# Mutating a minibinder against AP-4-A phosphorylase

A tryptophan sits on a helix near the start of AP-4-A phosphorylase, and the 75-residue minibinder followed here began with its first and third helices gathered around that broad ring. All structures and effects on binding were computed, and none has been tested experimentally.

Target sequence: MENIFAPWRMQYISVSKEQEGCIFCDFPKEDRDEERLILFRGRSCFVILNAFPYNPGHLMVAPYRHTCEYEGLEDVELFEMHRVAGRCIEALKRAMHPQGFNLGVNLGKVAGAGFDGHLHLHVVPRWNGDTNFMPVFTDVRVVAEELGATYRKLRDCWI

Starting binder: SEKERREKFEKELTKLVVVFKLHRFFNKRYNGMSEEQEKQLIENYIKLYKKLFEKYGMSDKEFEEFLKDFLEVIQ

This is the structural model for those sequences.
Amino acid sequence: MENIFAPWRMQYISVSKEQEGCIFCDFPKEDRDEERLILFRGRSCFVILNAFPYNPGHLMVAPYRHTCEYEGLEDVELFEMHRVAGRCIEALKRAMHPQGFNLGVNLGKVAGAGFDGHLHLHVVPRWNGDTNFMPVFTDVRVVAEELGATYRKLRDCWI
Amino acid sequence: SEKERREKFEKELTKLVVVFKLHRFFNKRYNGMSEEQEKQLIENYIKLYKKLFEKYGMSDKEFEEFLKDFLEVIQ
């Protein structure tokens, strides 16, 4: 057996070793907002477009501080995160005309927060009939182009 | 050429398998993914890979061998 590993298998294994960081900690430290899909930088929190959404236009509001304790958020964080969530809703309405929204936070591993999760508030736009749809990414370049277009549209509608 | 077609296929397959890993990881870590949603995600990517094999004229046997490896690796 001369070729023990297929190229996809080696690359698959290699990529998992690089996924140990926290995007909510790491991306705001960079100056690459469009590439990282950061829509807004507030005083204590920021807005980022979900790169692998179930629903298009799914936004996340996260404090800069890495914390998994909702009840431990500072008053300034609580106030700003929810004020900014309202701004997310306004931008989504102008850009995409959703029929409704879900707002929520996943806390703890059972709720899907990951091992040492960085708390973030989901702002999910909704349309009739979207509840059973699971997106399929058919081409990485097409997906990246669609995310970029969504990001720019939301940026243009951000007030 | 056949060699160029095979190389293009392998490159595209590798990209789509890496996208699956990132998609699965991101959703489990940041979006809250149930076991049912994860199963559906895996099934959707398997369909995508089957379409890619068909697009490049790969045999059903080759797809079955890939699928066996893929399911083993992603466990």

The binder's first helix ran from target Trp8 and Tyr12 to the loops carrying target Ile23, Asn50 and Phe52. Its second helix met the loop around target Met134. At each step, a script mutated the best design so far.

## Step 1: Leu16Lys and Val73Met

Binder Leu16, in the first helix, rested against target Thr138, while binder Val73, in the third, touched target Trp8, Arg9 and Tyr12. Owing to Leu16Lys and Val73Met, the modeled complex weakened sharply, and the starting design stayed.

The variant could not be placed reliably. A charge at a nonpolar contact or a longer chain beside target Trp8 may have been responsible.

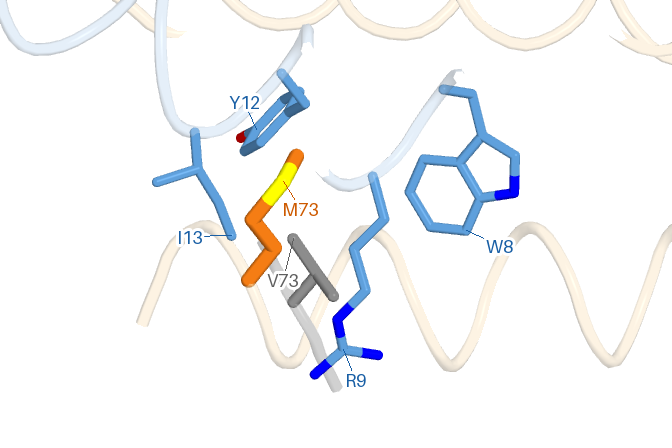
Val73Met overlaid on the earlier pose, with the old side chain gray, the new one orange, and target Trp8, Arg9 and Tyr12 blue. Each close-up shows one of several predicted models, with close polar atoms joined by dashes; the text counts only contacts that most of the models share.

## Step 2: Phe20Gln, Lys21Pro and Phe66Asn

Binder Phe20 and Lys21 lay against target Tyr12, the lysine hydrogen-bonding to its backbone and to target Ser16. Binder Phe66 met target Trp8. Introducing Phe20Gln, Lys21Pro and Phe66Asn lowered the predicted affinity, so they were dropped.

No dependable pose emerged. Proline tends to break helices, and swapping aromatic rings for amides probably cost nonpolar packing too.

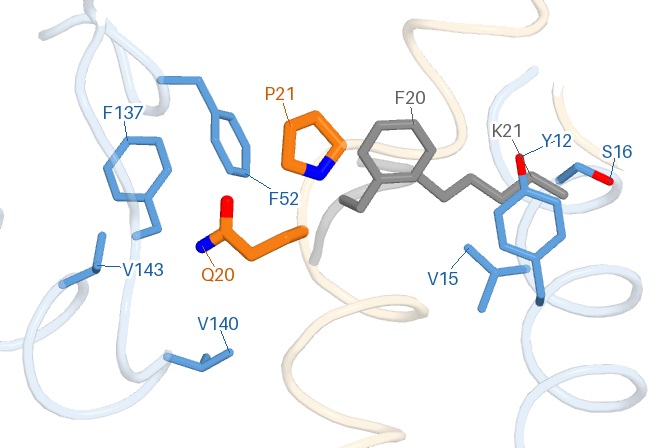
Lys21Pro and Phe20Gln overlaid on the earlier pose, with target Tyr12, Val15 and Ser16.

## Step 3: His23Tyr and Arg29Leu

In the first helix, binder His23 touched target Phe52 and Phe137, and binder Arg29 hydrogen-bonded to the backbone of target Gly21. The His23Tyr and Arg29Leu variant's predicted affinity decreased greatly, and it was discarded.

Its placement was uncertain. Leucine's side chain cannot form the arginine's hydrogen bond, and tyrosine may have crowded the target's rings.

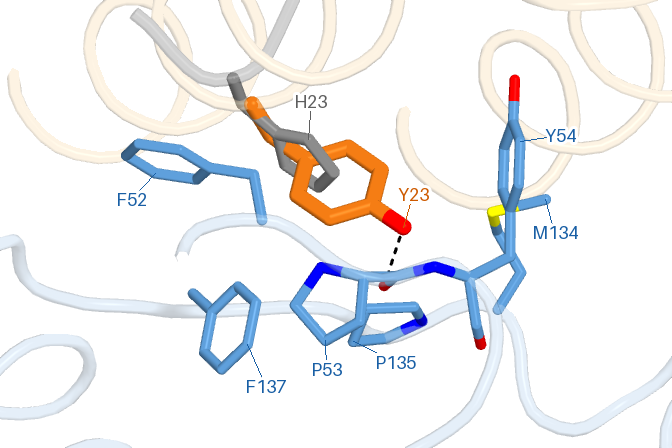
His23Tyr with target Phe52, Tyr54 and Phe137.

## Step 4: Arg29Tyr and Val73Gln

Binder Arg29 still held target Gly21, and binder Val73 lay against target Trp8, Arg9 and Tyr12. The binder was modified through Arg29Tyr and Val73Gln, and its computed affinity fell steeply. Neither was kept.

The model settled on no clear arrangement. Tyrosine may have lacked arginine's flexible reach, or glutamine may have suited the aromatic patch poorly.

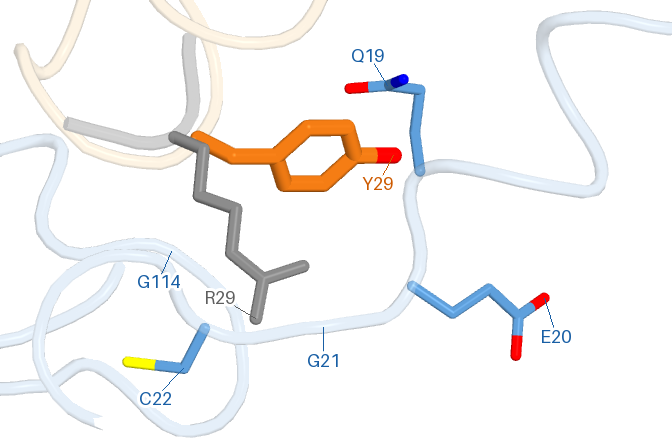
Arg29Tyr overlaid on the earlier pose, near target Gln19, Glu20 and Gly21.

## Step 5: Glu10Asp and Val19Tyr

Along the first helix, binder Glu10 grazed target Pro7, and binder Val19 touched target Phe137 and Val140. Owing to Glu10Asp and Val19Tyr, the modeled complex strengthened, making this the best design so far.

The aspartate settled against target Pro7, and the tyrosine kept valine's partners while reaching target Phe52. The backbone of binder Gly32 also bonded to target Tyr54, though some other contacts were lost. The added packing may have helped, but neither mutation was tested alone.

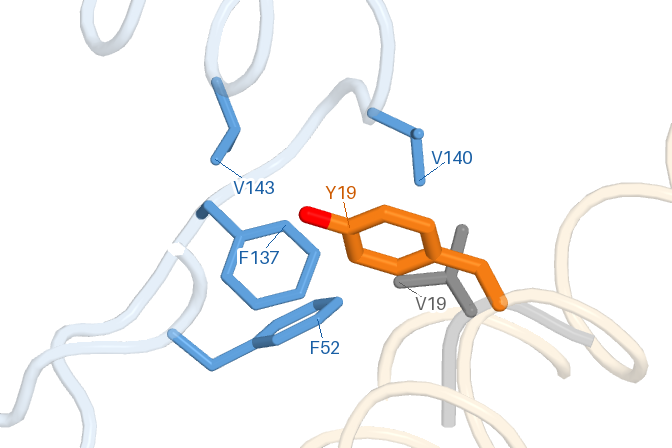
Val19Tyr with target Phe52, Phe137 and Val140.

## Step 6: Lys21Ile, Gln40Phe and Asp69Trp

Binder Lys21 bonded to the backbone of target Tyr12, binder Gln40 touched target Phe133, and binder Asp69 met target Trp8 and formed a salt bridge with target Arg9. Introducing Lys21Ile, Gln40Phe and Asp69Trp, one per helix, greatly lowered the predicted affinity. All were rejected.

No trustworthy structure resulted. Replacing polar side chains with bulky hydrophobic ones plausibly cost polar interactions and caused crowding.

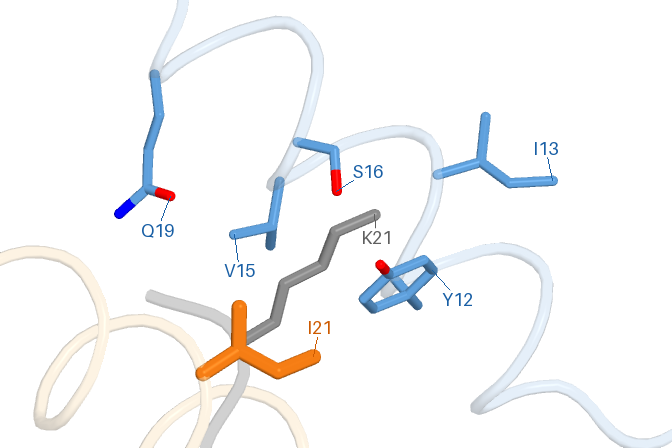
Lys21Ile with target Tyr12, Val15 and Ser16.

## Step 7: Leu22Lys, Met33Ile and Val73Leu

Binder Leu22 touched target Val15 and Gln19, Met33 in the binder's loop brushed target Tyr54, and binder Val73 met target Trp8, Arg9 and Tyr12. The Leu22Lys, Met33Ile and Val73Leu variant's predicted affinity increased, and it became the best design so far.

The lysine formed a salt bridge with target Glu18, the leucine kept valine's partners, and the isoleucine made no lasting contact. The new charge pair may have outweighed the loss of the bond to target Tyr54 and the bridge to target Arg9.

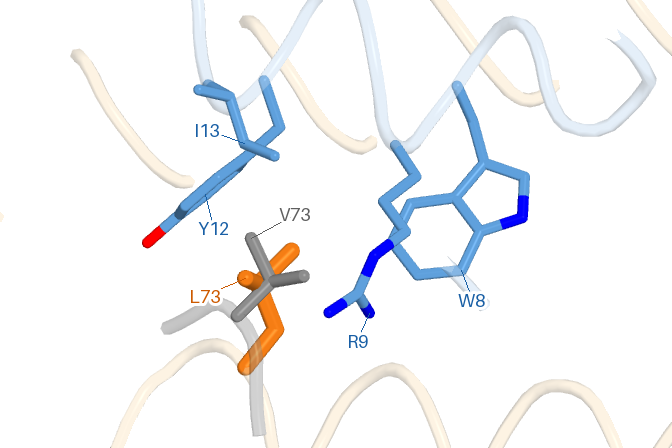
Val73Leu with target Trp8, Arg9, Tyr12 and Ile13.

## Step 8: Val17Asp, Arg29Gln and Tyr30Gln

Binder Val17 nestled against target Trp8 and Tyr12. At the first helix's end, binder Arg29 bonded to the backbone of target Gln19 and Gly21, while binder Tyr30 engaged target Ile23, Phe24 and His120. With the binder modified through Val17Asp, Arg29Gln and Tyr30Gln, its expected affinity fell sharply, and the mutations were dropped.

The binding geometry was unresolved. Burying aspartate against aromatic rings was probably costly, though either glutamine could have contributed.

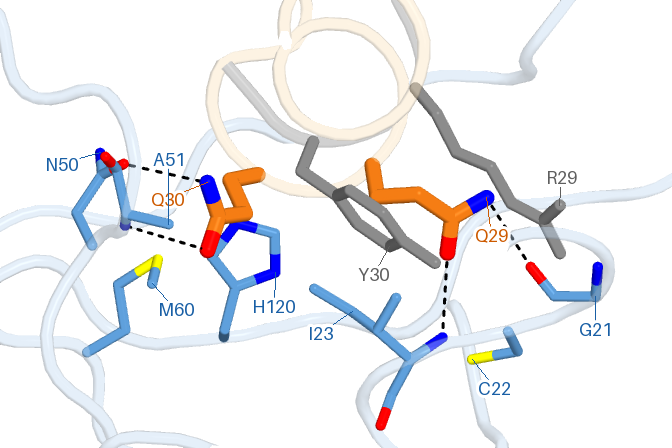
Tyr30Gln and Arg29Gln with target Gly21, Ile23 and His120.

## Step 9: Lys21Ala and Phe26His

Binder Lys21 touched target Tyr12 and Val15 and bonded to the tyrosine's backbone. Further along, binder Phe26 lay against target Ile23, Asn50 and Phe52. Owing to Lys21Ala and Phe26His, the predicted complex strengthened, and both were carried forward.

Alanine kept the packing without the bond, and binder Arg24 now hydrogen-bonded to target Tyr12. Histidine stayed against target Phe52 and bonded to target Asn50, suggesting that a ring with polar nitrogens suited this partly polar spot.

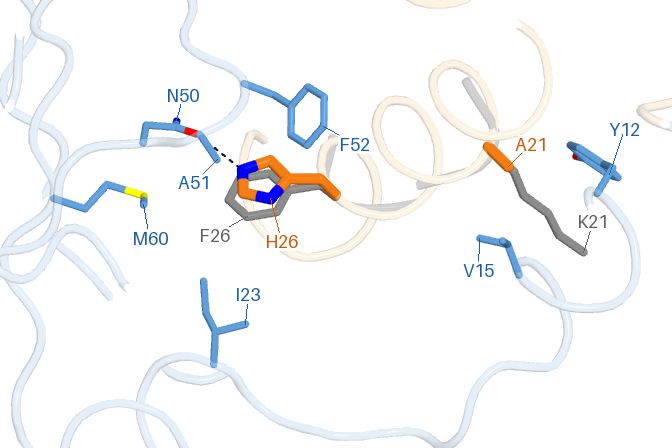
Phe26His and Lys21Ala with target Tyr12, Val15, Asn50 and Phe52.

## Step 10: Asn31Asp and Leu41Tyr

Binder Asn31 hydrogen-bonded to target Asn50 and the backbone of target Phe52, whereas Leu41, in the binder's second helix, had no regular target partner. Introducing Asn31Asp and Leu41Tyr lowered the computed affinity severely, so neither stayed.

The tyrosine reached target Tyr54 and Met134. The aspartate kept the bond to target Asn50 and touched target His122, but lost the backbone bond. Unlike asparagine, aspartate has no side-chain donor, which may explain the decline.

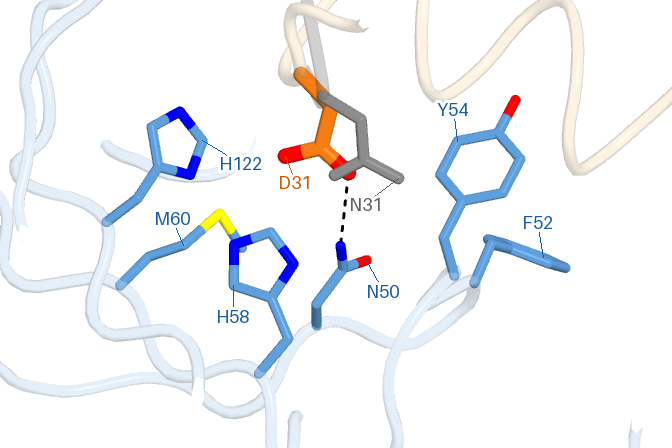
Asn31Asp with target Asn50, Phe52 and His122.

## Step 11: Arg29Lys and Tyr30Gln

Binder Arg29 bonded to target Gly21, while binder Tyr30 covered target Ile23 and Phe24 and bonded to the isoleucine's backbone. The Arg29Lys and Tyr30Gln variant's modeled affinity decreased greatly, and it was set aside.

Lysine bonded to the backbone of target Gln19 and Gly21. Glutamine kept tyrosine's neighbors but not its bond to target Ile23. Losing that bond and the ring was a plausible cause, although lysine may also have been an imperfect substitute.

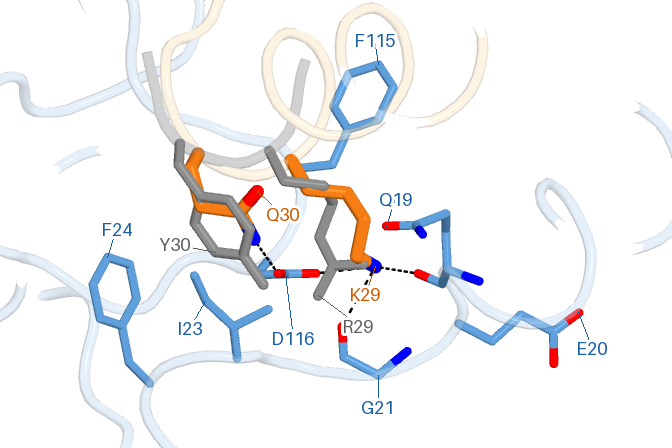
Tyr30Gln and Arg29Lys with target Gln19, Gly21, Ile23 and Phe24.

## Step 12: Tyr19Val and Leu73Val

Binder Tyr19 touched target Phe52 and Val140, and binder Leu73 spanned target Trp8, Arg9, Tyr12 and Ile13. Through Tyr19Val and Leu73Val the binder regained its original valines, and its predicted affinity held about steady. The best design so far was retained.

Binder Val19 traded target Phe52 for Phe137, and binder Val73 lost only target Ile13. Both positions apparently tolerated a smaller hydrophobic residue here, unless opposing effects canceled.

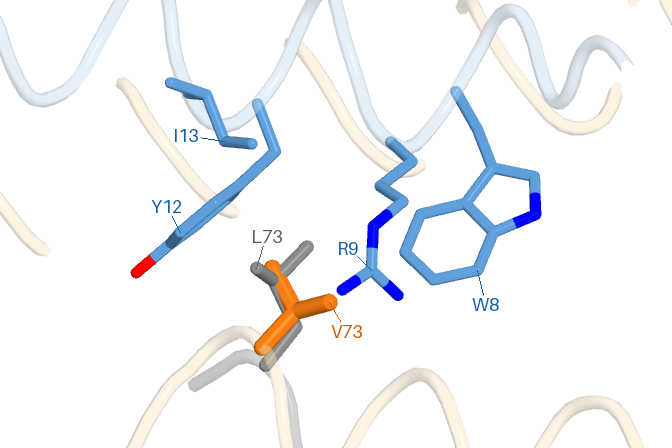
Leu73Val with target Trp8, Arg9, Tyr12 and Ile13.

## Step 13: His26Ile and Phe70Val

Binder His26 bonded to target Asn50 and touched target Phe52, while Phe70, in the binder's third helix, leaned on target Trp8. Owing to His26Ile and Phe70Val, the modeled complex weakened drastically, and both were discarded.

Isoleucine still touched target Phe52 but could not supply the hydrogen bond. Valine still reached target Trp8, presumably covering less of it. Either loss could have mattered.

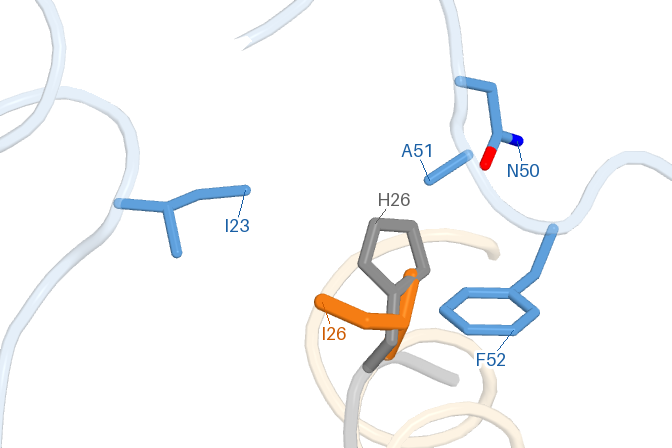
His26Ile with target Ile23, Asn50 and Phe52.

## Step 14: Val18Ser and Arg24Leu

In the first helix, binder Val18 rested on target Gln11, and binder Arg24 bonded to target Tyr12. Introducing Val18Ser and Arg24Leu lowered the expected affinity, so they were left behind.

Serine kept the contact with target Gln11 and added a hydrogen bond, but leucine only skimmed target Tyr12. The new bond perhaps failed to repay the loss of the arginine's.

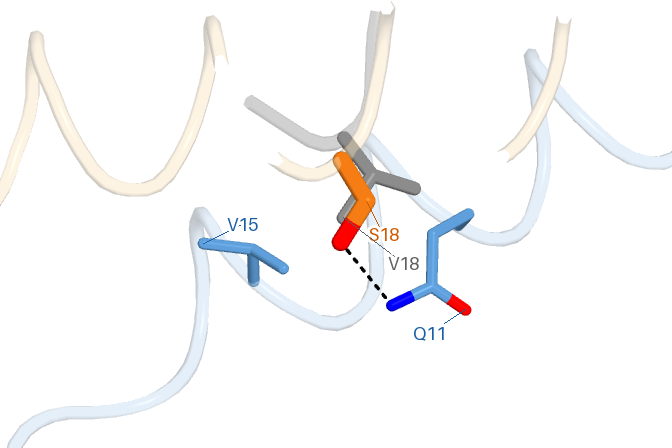
Val18Ser with target Gln11 and Val15.

## Step 15: Thr14Val, Tyr19Arg and Asn27Gln

Binder Thr14 bonded to the backbone of target Trp8, binder Tyr19 met target Phe52 and Val140, and binder Asn27 grazed that phenylalanine. The Thr14Val, Tyr19Arg and Asn27Gln variant's predicted affinity decreased, and it was not kept.

Valine touched target Pro7, Trp8 and Gln11 without threonine's bond. Arginine added target Val143 to tyrosine's partners, and glutamine bonded to the backbone of target Phe52. The missing threonine hydroxyl, or a charge among nonpolar residues, may have outweighed those gains.

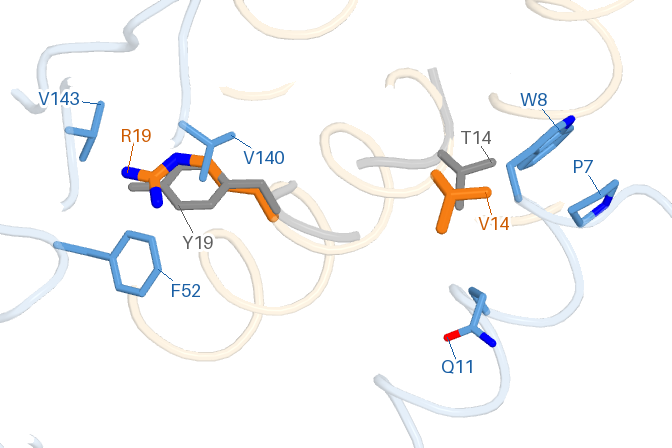
Thr14Val and Tyr19Arg with target Trp8, Gln11, Phe52 and Val140.

## Step 16: Leu13Asp and Asn44Leu

Binder Leu13 lay against target Trp8, and Asn44, in the binder's second helix, lightly touched target Met134 and Pro135. Once the binder was modified through Leu13Asp and Asn44Leu, its computed affinity fell steeply. Both were rejected.

The pose was too uncertain to read. As in step 8, a carboxylate replacing a hydrophobic neighbor of target Trp8 was a likely culprit.

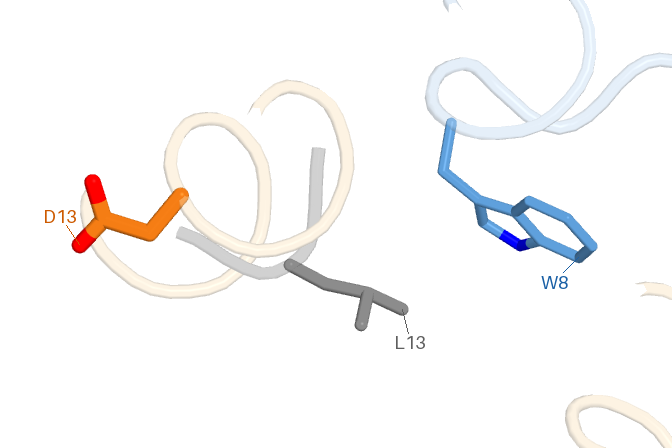
Leu13Asp overlaid on the earlier pose, beside target Trp8.

## Step 17: Leu16Lys, Ala21Phe and Phe66Asn

Binder Leu16 now had no consistent target contact, binder Ala21 touched target Tyr12 and Val15, and binder Phe66 met target Trp8. Owing to Leu16Lys, Ala21Phe and Phe66Asn, the predicted complex weakened greatly, and none was adopted.

Lysine hydrogen-bonded to target Thr138, and asparagine to target Phe5 and Trp8. The new phenylalanine touched target Tyr12, but binder Val17 and Phe20 lost that contact, and binder Thr14 lost its hydrogen bond. The larger ring may have displaced the first helix while the tryptophan lost nonpolar cover.

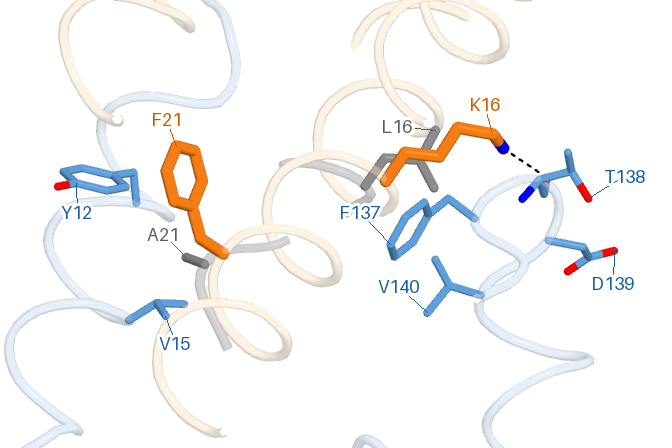
Leu16Lys and Ala21Phe with target Tyr12, Val15 and Thr138.

## Step 18: Tyr30Ile, Leu48Gln and Leu73Glu

Binder Tyr30 bonded to target Ile23 and His120, binder Leu48 touched target Phe137, and binder Leu73 spanned target Trp8, Arg9, Tyr12 and Ile13. Introducing Tyr30Ile, Leu48Gln and Leu73Glu lowered the predicted affinity, leaving the best design so far unchanged.

Isoleucine touched target Ile23, Phe24 and Met60 but made no hydrogen bonds to the target. Glutamine and glutamate kept the leucines' partners, and glutamate formed a salt bridge with target Arg9. That bridge seemingly could not offset the lost bonds and the added polarity beside aromatic rings.

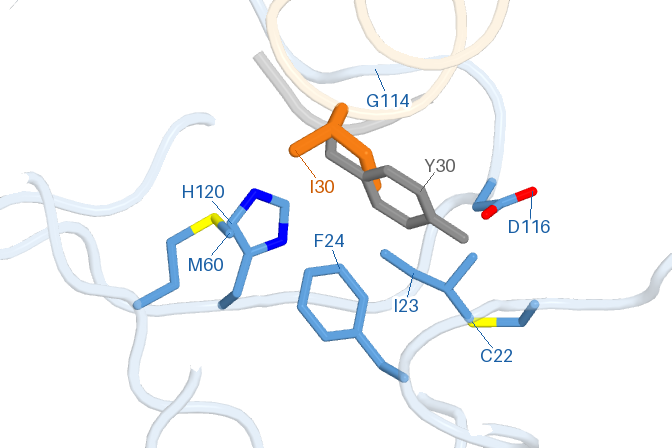
Tyr30Ile with target Ile23, Phe24, Met60 and His120.

## The final design

The best design overall came from step 9 and carried Glu10Asp, Val19Tyr, Lys21Ala, Leu22Lys, Phe26His, Met33Ile and Val73Leu. It was predicted to bind far better than the start, with a confidently modeled interface.

Final binder: SEKERREKFDKELTKLVVYFAKHRFHNKRYNGISEEQEKQLIENYIKLYKKLFEKYGMSDKEFEEFLKDFLELIQ

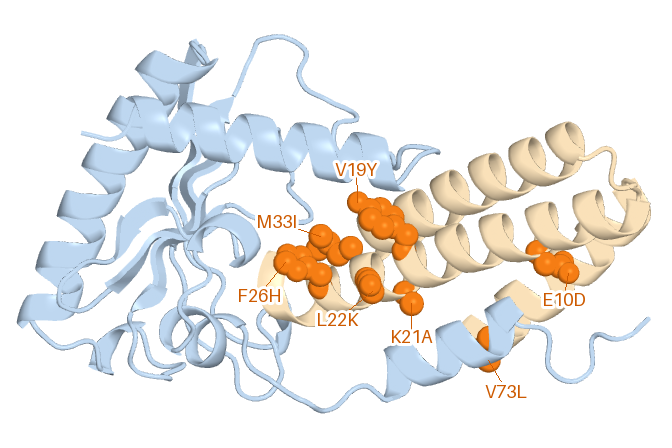
The whole final complex, with the target pale blue, the binder pale orange and the mutated side chains as orange spheres.

## What this target wants from a binder

Because mutations always came in groups, lessons about single positions are inferences. The predictions favored a hydrophobic cradle for target Trp8 and Tyr12, built from binder Leu13, Val17, Phe20, Phe66 and Phe70, with a small alanine at binder position 21. Leucine or valine served at binder position 73, as did tyrosine or valine at 19, facing target Val140.

They also favored particular hydrogen-bonding side chains. On the target's helix, binder Thr14 offered a hydroxyl to the backbone of target Trp8, and binder Arg24 reached target Tyr12. Among the loops, binder His26 and the neutral amide of binder Asn31 engaged target Asn50 and Phe52, while binder Arg29 and Tyr30 held the backbone of target Gly21 and Ile23.

The predictions disfavored variants that put aspartate in the cradle, removed its aromatic rings, or placed proline or a bulky hydrophobic residue at binder position 21. New polar contacts seldom rescued a variant that gave up the cradle's packing or the hydrogen bonds to target Ile23, Asn50 or Phe52.